Scientist: Which surface of Brachionus profilin, an actin-binding protein, does this nanobody cover?

Colleague: A patch formed by the N-terminal region, a short strand with its neighbouring loops, and the C-terminal tyrosine. It offers both aromatic side chains and backbone groups for hydrogen bonding.

Scientist: Here is the target: MSWQGYVETLMATKSLTACGIFGHDGSVWATSQGFPMTAESIRQVVSSTLDSSKAASGVTVGNERYILVRGDPGVSVVLKKGQSGIVACRSAQCCIIALHDQTIKSEIALTHVGKIIDYLTKHGY

And the starting nanobody: QVQLQESGGGLVQAGGSLRLSCAASGSISSDNVRTWYRQAPGKQREWVATMLSNGGTFYASSVEGRFTLSRDNAKNTVYLQMNSLKPEDTAVYYCNLKWGLASYWGQGTQVTVSS

Colleague: We'll number each chain sequentially, without an antibody scheme. Every structure and binding effect we discuss is computed, not measured.

Scientist: What does the binder substitution F58L do?

Colleague: Predicted affinity falls sharply. In CDR2, F58 rests against target V28 and T31, and the mutant has no reliable pose. Leucine is still hydrophobic, so the ring's broad, flat face probably matters.

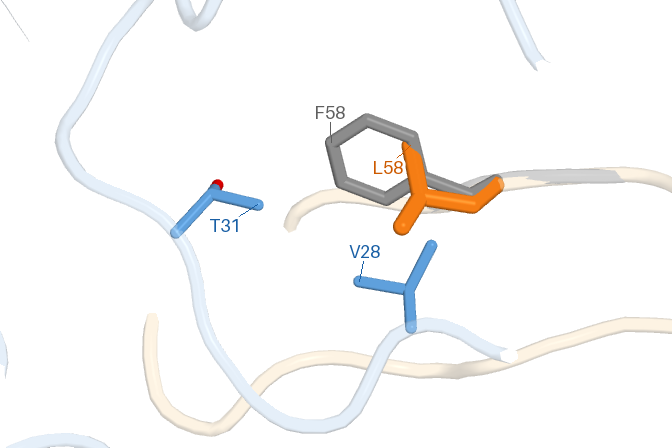
F58L overlaid on the earlier pose near target V28 and T31, with the old side chain gray, the new one orange and target residues blue. These views use one predicted model apiece and draw its polar contacts as dashes; the discussion ignores those that don't recur across predictions.

Scientist: And K98L, in CDR3?

Colleague: It is a poorer predicted binder, with no dependable placement. K98 lies against target W3 and W29. Lysine can lay its long stem along aromatic rings and offer them a positive charge, which shorter, neutral leucine may be unable to match.

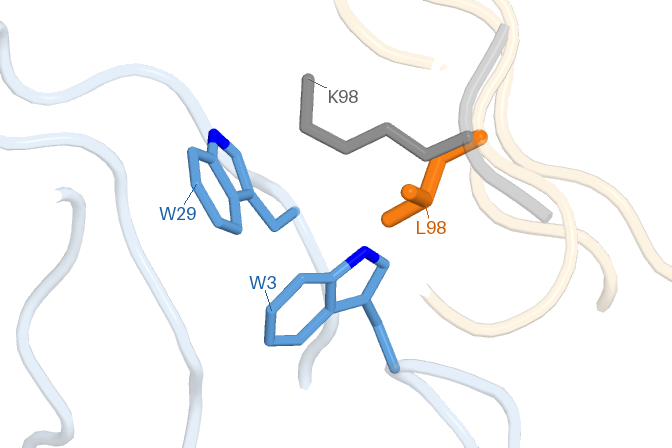
K98L overlaid on the earlier pose, with target W3 and W29.

Scientist: What about K98P/L101A?

Colleague: Predicted affinity is much lower, and the pose is uncertain. Besides K98's tryptophan contacts, the starting design has L101 against target W3 and Y125, with a backbone hydrogen bond to Y125. Both side chains shrink and proline constrains the loop, so either change could be responsible.

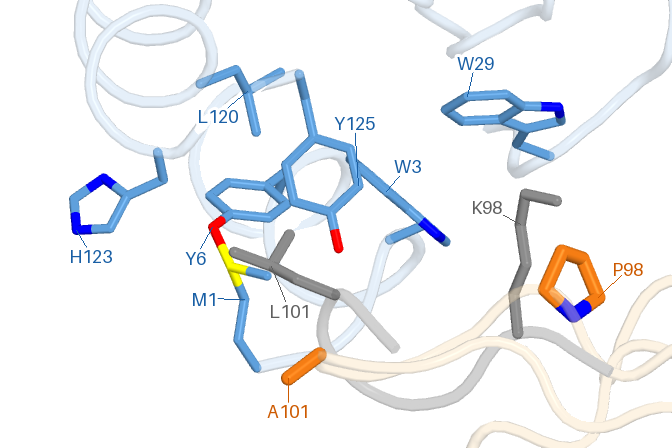
K98P/L101A with target M1, W3, Y6, W29, L120, H123 and Y125.

Scientist: How does Y59V/G100N/A102R fare?

Colleague: Predicted affinity rises greatly, making this the best design so far. Binder position 59 only grazes target A39 before and after, and 102 has no lasting contact either way. G100's backbone hydrogen bond to target W3 gives way to N100 brushing M1, while binder L101 gains packing against target M1 and S2. CDR3 may sit better, but no single substitution can take the credit.

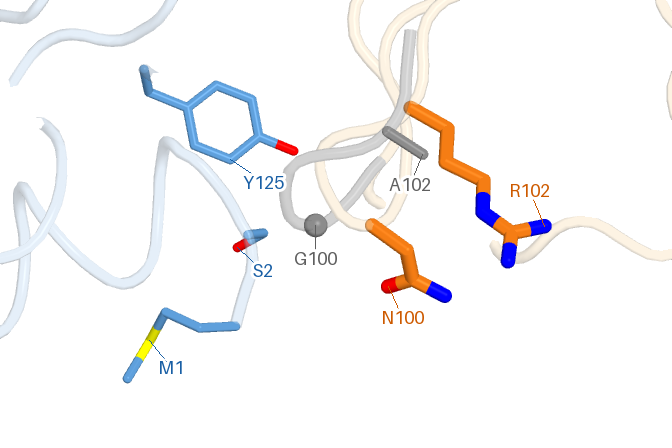
G100N/A102R with target M1, S2 and Y125.

Scientist: On that background, N54F/F58Y/L101Y?

Colleague: This is a far poorer predicted binder, without a trustworthy pose. Binder N54 only skims target Q33, but F58 covers V28 and T31, and L101 nestles among M1, S2, W3, Y6 and Y125. Three larger side chains may crowd the interface.

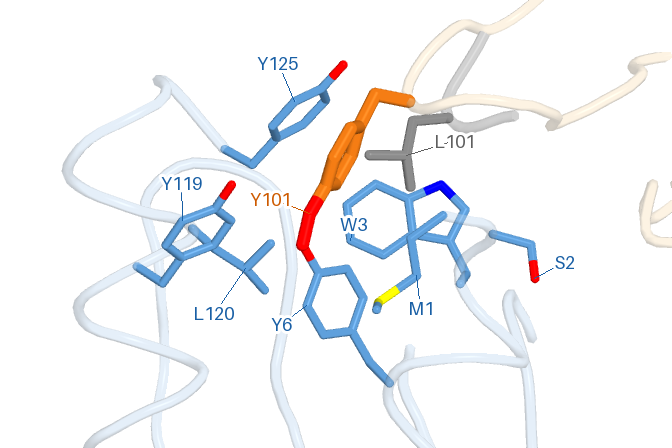
L101Y with target M1, S2, W3, Y6, Y119, L120 and Y125.

Scientist: What happens with V33S, in CDR1?

Colleague: Predicted affinity is higher, so this becomes the best design so far. Valine and serine both just brush target W29. The gains lie elsewhere: binder D31 hydrogen-bonds to target S2, and binder L52 packs against target V28 and A30. The smaller residue may let its neighbours settle closer.

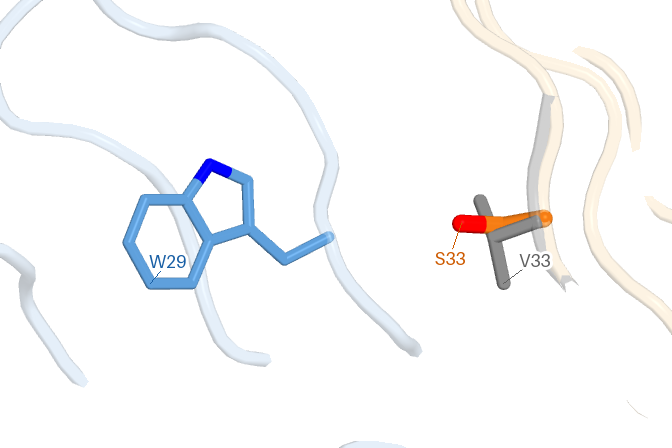
V33S beside target W29.

Scientist: And adding T50M/F58D/L101K?

Colleague: Predicted affinity drops steeply, and no convincing pose emerges. Binder T50 touches target V28 and hydrogen-bonds to its backbone, using a hydroxyl that methionine lacks. The other substitutions put charges where F58, now also reaching target F35, and L101 make largely nonpolar contacts. Any of these could hurt.

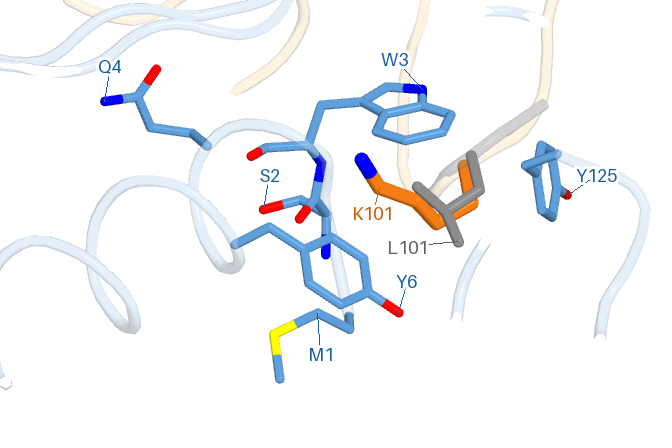
L101K overlaid on the earlier pose, with target M1, S2, W3, Q4, Y6 and Y125.

Scientist: What about L52M alone?

Colleague: It is a much poorer predicted binder. L52 covers target V28, A30 and T31, while methionine misses V28. Binder N54 loses a hydrogen bond to target T31's backbone, and L101 leaves target M1 and S2. New contacts, including binder N100 bonding to target M1's backbone and L101 meeting H123, apparently don't compensate. Leucine's branched shape seems to fit better.

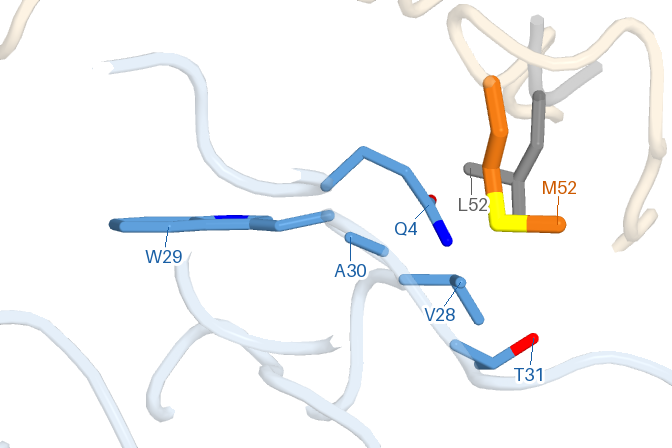
L52M with target Q4, V28, W29, A30 and T31.

Scientist: Next, S33F/F58I/L101M?

Colleague: Predicted affinity is far lower, with the placement unresolved. The mutant puts bulk beside target W29, removes the ring lying on V28, T31 and F35, and alters the side chain next to W3. Losing the ring is a plausible cause, given F58L, but it isn't isolated here.

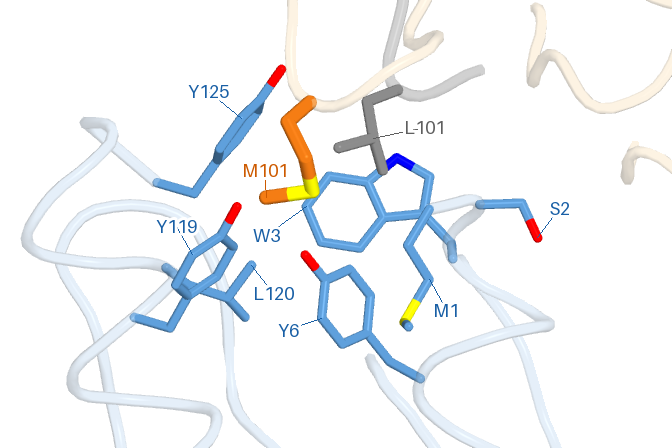
L101M with target M1, S2, W3, Y6, Y119, L120 and Y125.

Scientist: How about L52N?

Colleague: Predicted affinity falls a long way. Asparagine trades leucine's packing on target V28, A30 and T31 for a hydrogen bond to T31. Binder S33 and N100 gain bonds to the backbone of target W29 and M1, respectively, while L101 loses M1 and S2. Extra hydrogen bonds seem a poor replacement for that nonpolar cover.

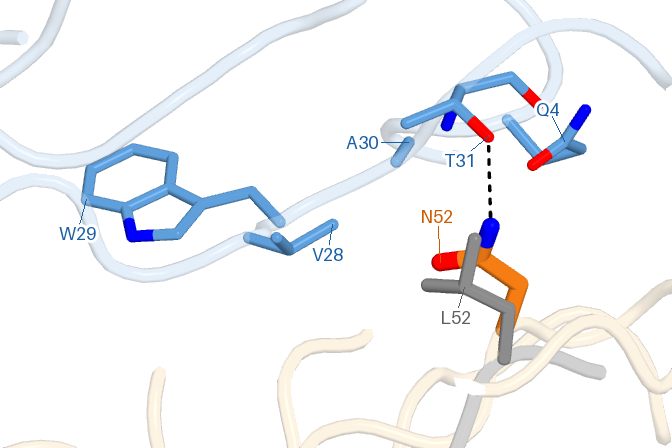
L52N with target Q4, V28, W29, A30 and T31.

Scientist: And N54Y/K98I/L101V?

Colleague: That gives a far poorer predicted binder, whose pose is in doubt. It replaces the asparagine bonded to target T31's backbone and shortens both side chains lying against target W3. Their separate effects can't be told apart.

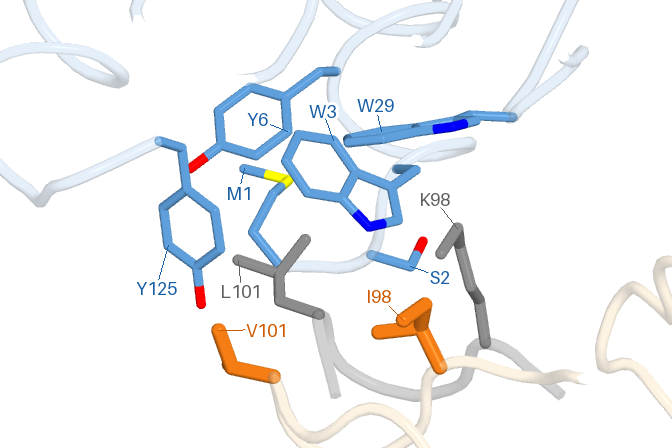
K98I/L101V overlaid on the earlier pose, with target M1, S2, W3, Y6, W29 and Y125.

Scientist: What does L101G do?

Colleague: Predicted affinity is much lower. Glycine makes a backbone hydrogen bond to target Y125, but leucine's packing against M1, S2, W3, Y6 and Y125 disappears. Binder F58 also loses target F35. This aromatic corner appears to need a side chain filling it.

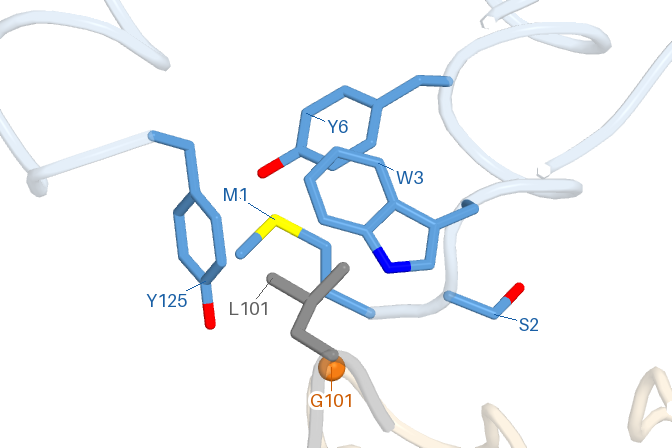
L101G with target M1, S2, W3, Y6 and Y125.

Scientist: And L52A/L101M?

Colleague: Predicted affinity falls heavily. M101 keeps leucine's partners and adds a backbone hydrogen bond to target Y125, and binder S53 bonds to target Q4. But A52 has no lasting contact, and binder W47 loses target V28. Uncovering V28 is the likelier cause, in line with the other substitutions at 52, although methionine may contribute.

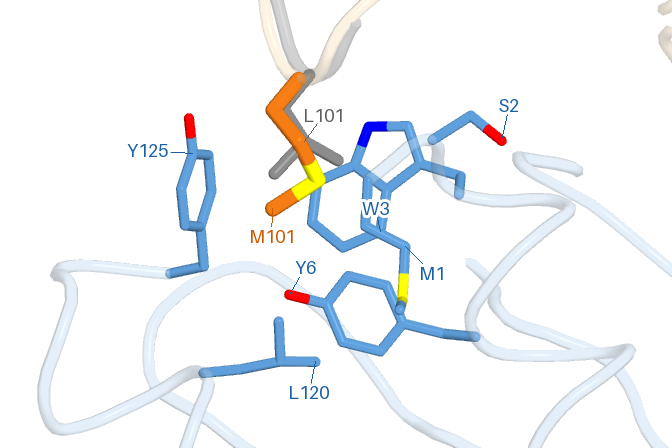
L101M with target M1, S2, W3, Y6, L120 and Y125.

Scientist: What comes of S33N/N54L/F58N?

Colleague: A much poorer predicted binder, with no settled pose. Binder position 33 grows beside target W29, leucine lacks N54's amide for bonding near target T31, and a small polar group replaces the ring on V28 and F35. The last two look costly, but that is inference.

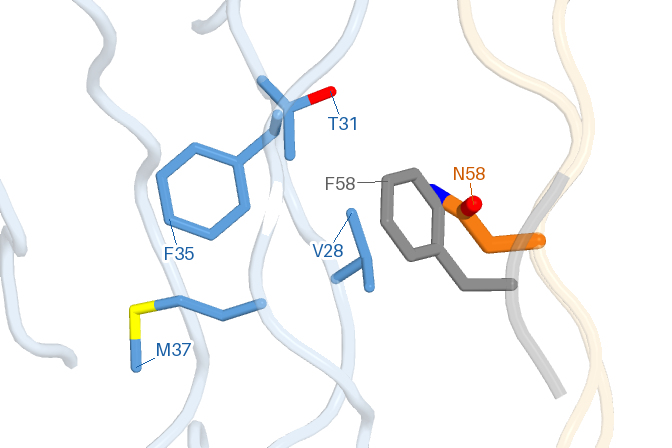
F58N with target V28, T31, F35 and M37.

Scientist: Then L52I/N54Q/F58I?

Colleague: Predicted affinity is far lower, and the binder can't be placed reliably. Each substitution keeps its residue's broad character, but all reshape the CDR2 face around target V28 and T31. Shape and reach probably matter here as well as polarity.

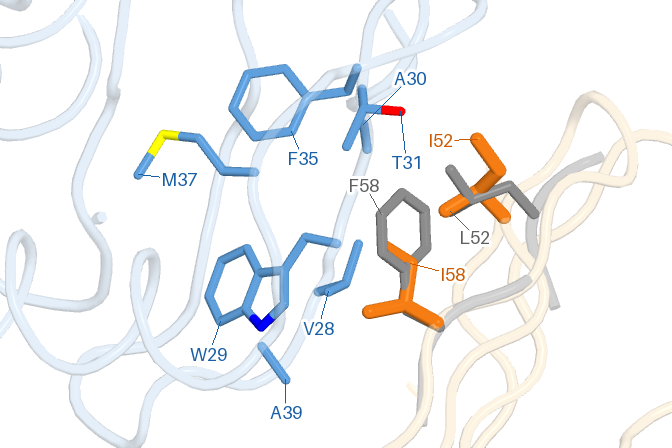
L52I/F58I overlaid on the earlier pose, with target V28, W29, A30, T31, F35, M37 and A39.

Scientist: What about S33V/F58N/N100G?

Colleague: Predicted affinity drops sharply, again without a credible pose. Two substitutions restore starting residues where the binder only grazes target W29 and M1, and S33V undoes an earlier predicted gain. F58N also removes the aromatic cover over target V28, T31 and F35, so several losses may combine.

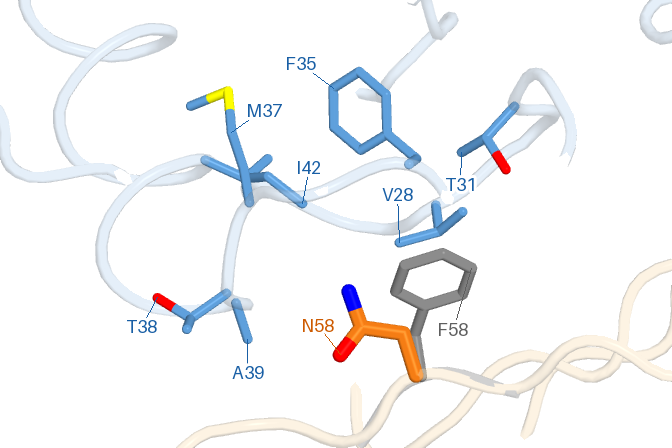
F58N overlaid on the earlier pose, with target V28, T31, F35, M37, T38, A39 and I42.

Scientist: And L101I/S103D?

Colleague: This is a better predicted binder and becomes the best design so far. I101 keeps target S2, W3 and Y125 but gives up M1 and Y6. Neither serine nor aspartate at binder position 103 touches the target consistently. The contacts don't explain the gain, and it can't be assigned to either substitution.

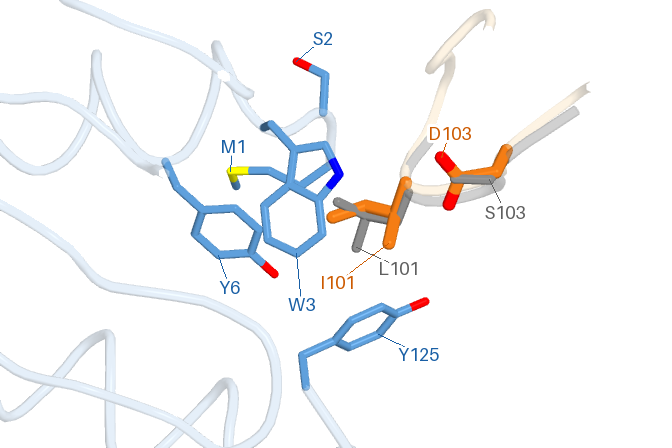
L101I/S103D with target M1, S2, W3, Y6 and Y125.

Scientist: From there, D31S?

Colleague: Predicted affinity is lower. Binder D31 hydrogen-bonds to target S2, whereas serine makes no lasting contact. It is probably too short to stand in for the carboxylate.

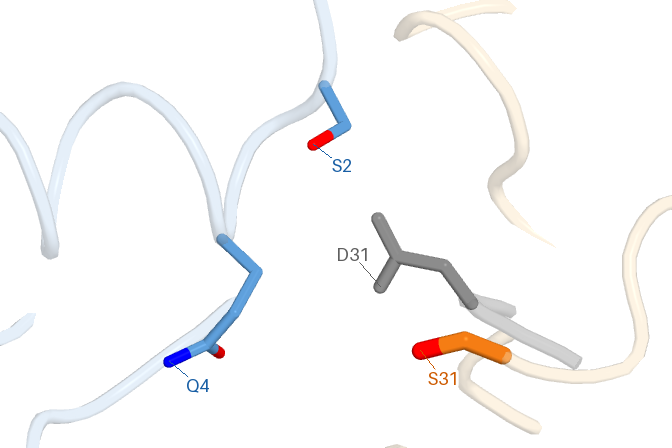
D31S with target S2 and Q4.

Scientist: And D31H/S53H/K98W?

Colleague: Predicted affinity falls steeply, leaving the pose uncertain. The mutant removes the carboxylate bonded to target S2, enlarges a residue skimming Q4, and puts a bulky ring against W3 and W29. Substitutions at 31 and 98 have each lowered predicted affinity alone, so both are suspects.

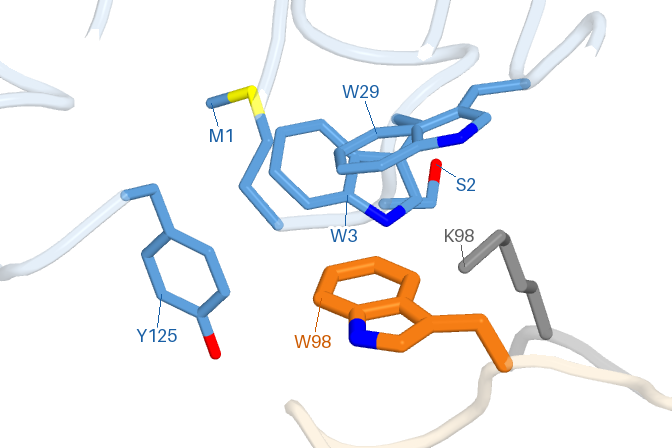
K98W overlaid on the earlier pose, with target M1, S2, W3, W29 and Y125.

Scientist: Which design comes out best overall?

Colleague: The one carrying V33S/Y59V/G100N/L101I/A102R/S103D. It is a far better predicted binder than the start, with a confidently modelled interface.

Its sequence is: QVQLQESGGGLVQAGGSLRLSCAASGSISSDNSRTWYRQAPGKQREWVATMLSNGGTFVASSVEGRFTLSRDNAKNTVYLQMNSLKPEDTAVYYCNLKWNIRDYWGQGTQVTVSS

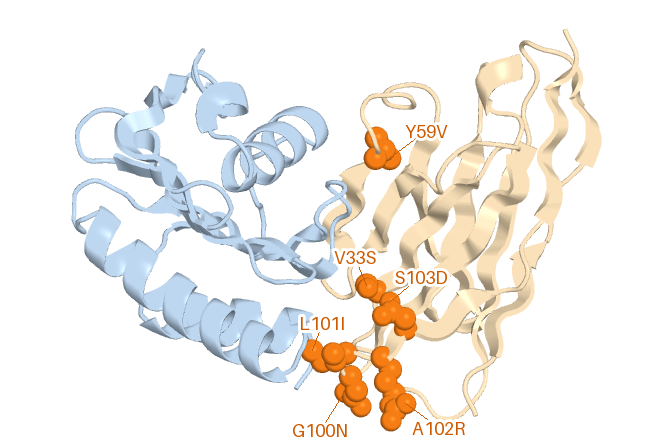
The final complex, with the target pale blue, the binder pale orange and side chains that differ from the start as orange spheres.

Scientist: So what does this target want from a binder?

Colleague: The predictions favor close cover of two areas. Around target V28 and T31, they favor leucine at binder position 52 and phenylalanine at 58, which also reaches target F35 and I42. Binder W47 adds packing on target S27, V28 and A39, while T50 and N54 hydrogen-bond to the target backbone, though none of those three is changed alone.

Around target W3, they favor lysine at binder position 98, also touching W29, and a branched hydrophobic residue such as isoleucine or leucine at 101, also touching Y125. In CDR1, they favor aspartate at 31 to reach target S2, and a small serine at 33.

They argue against removing the ring at 58, swapping lysine for leucine at 98, stripping the side chain from 101, or trading the packing at 52 for hydrogen bonds.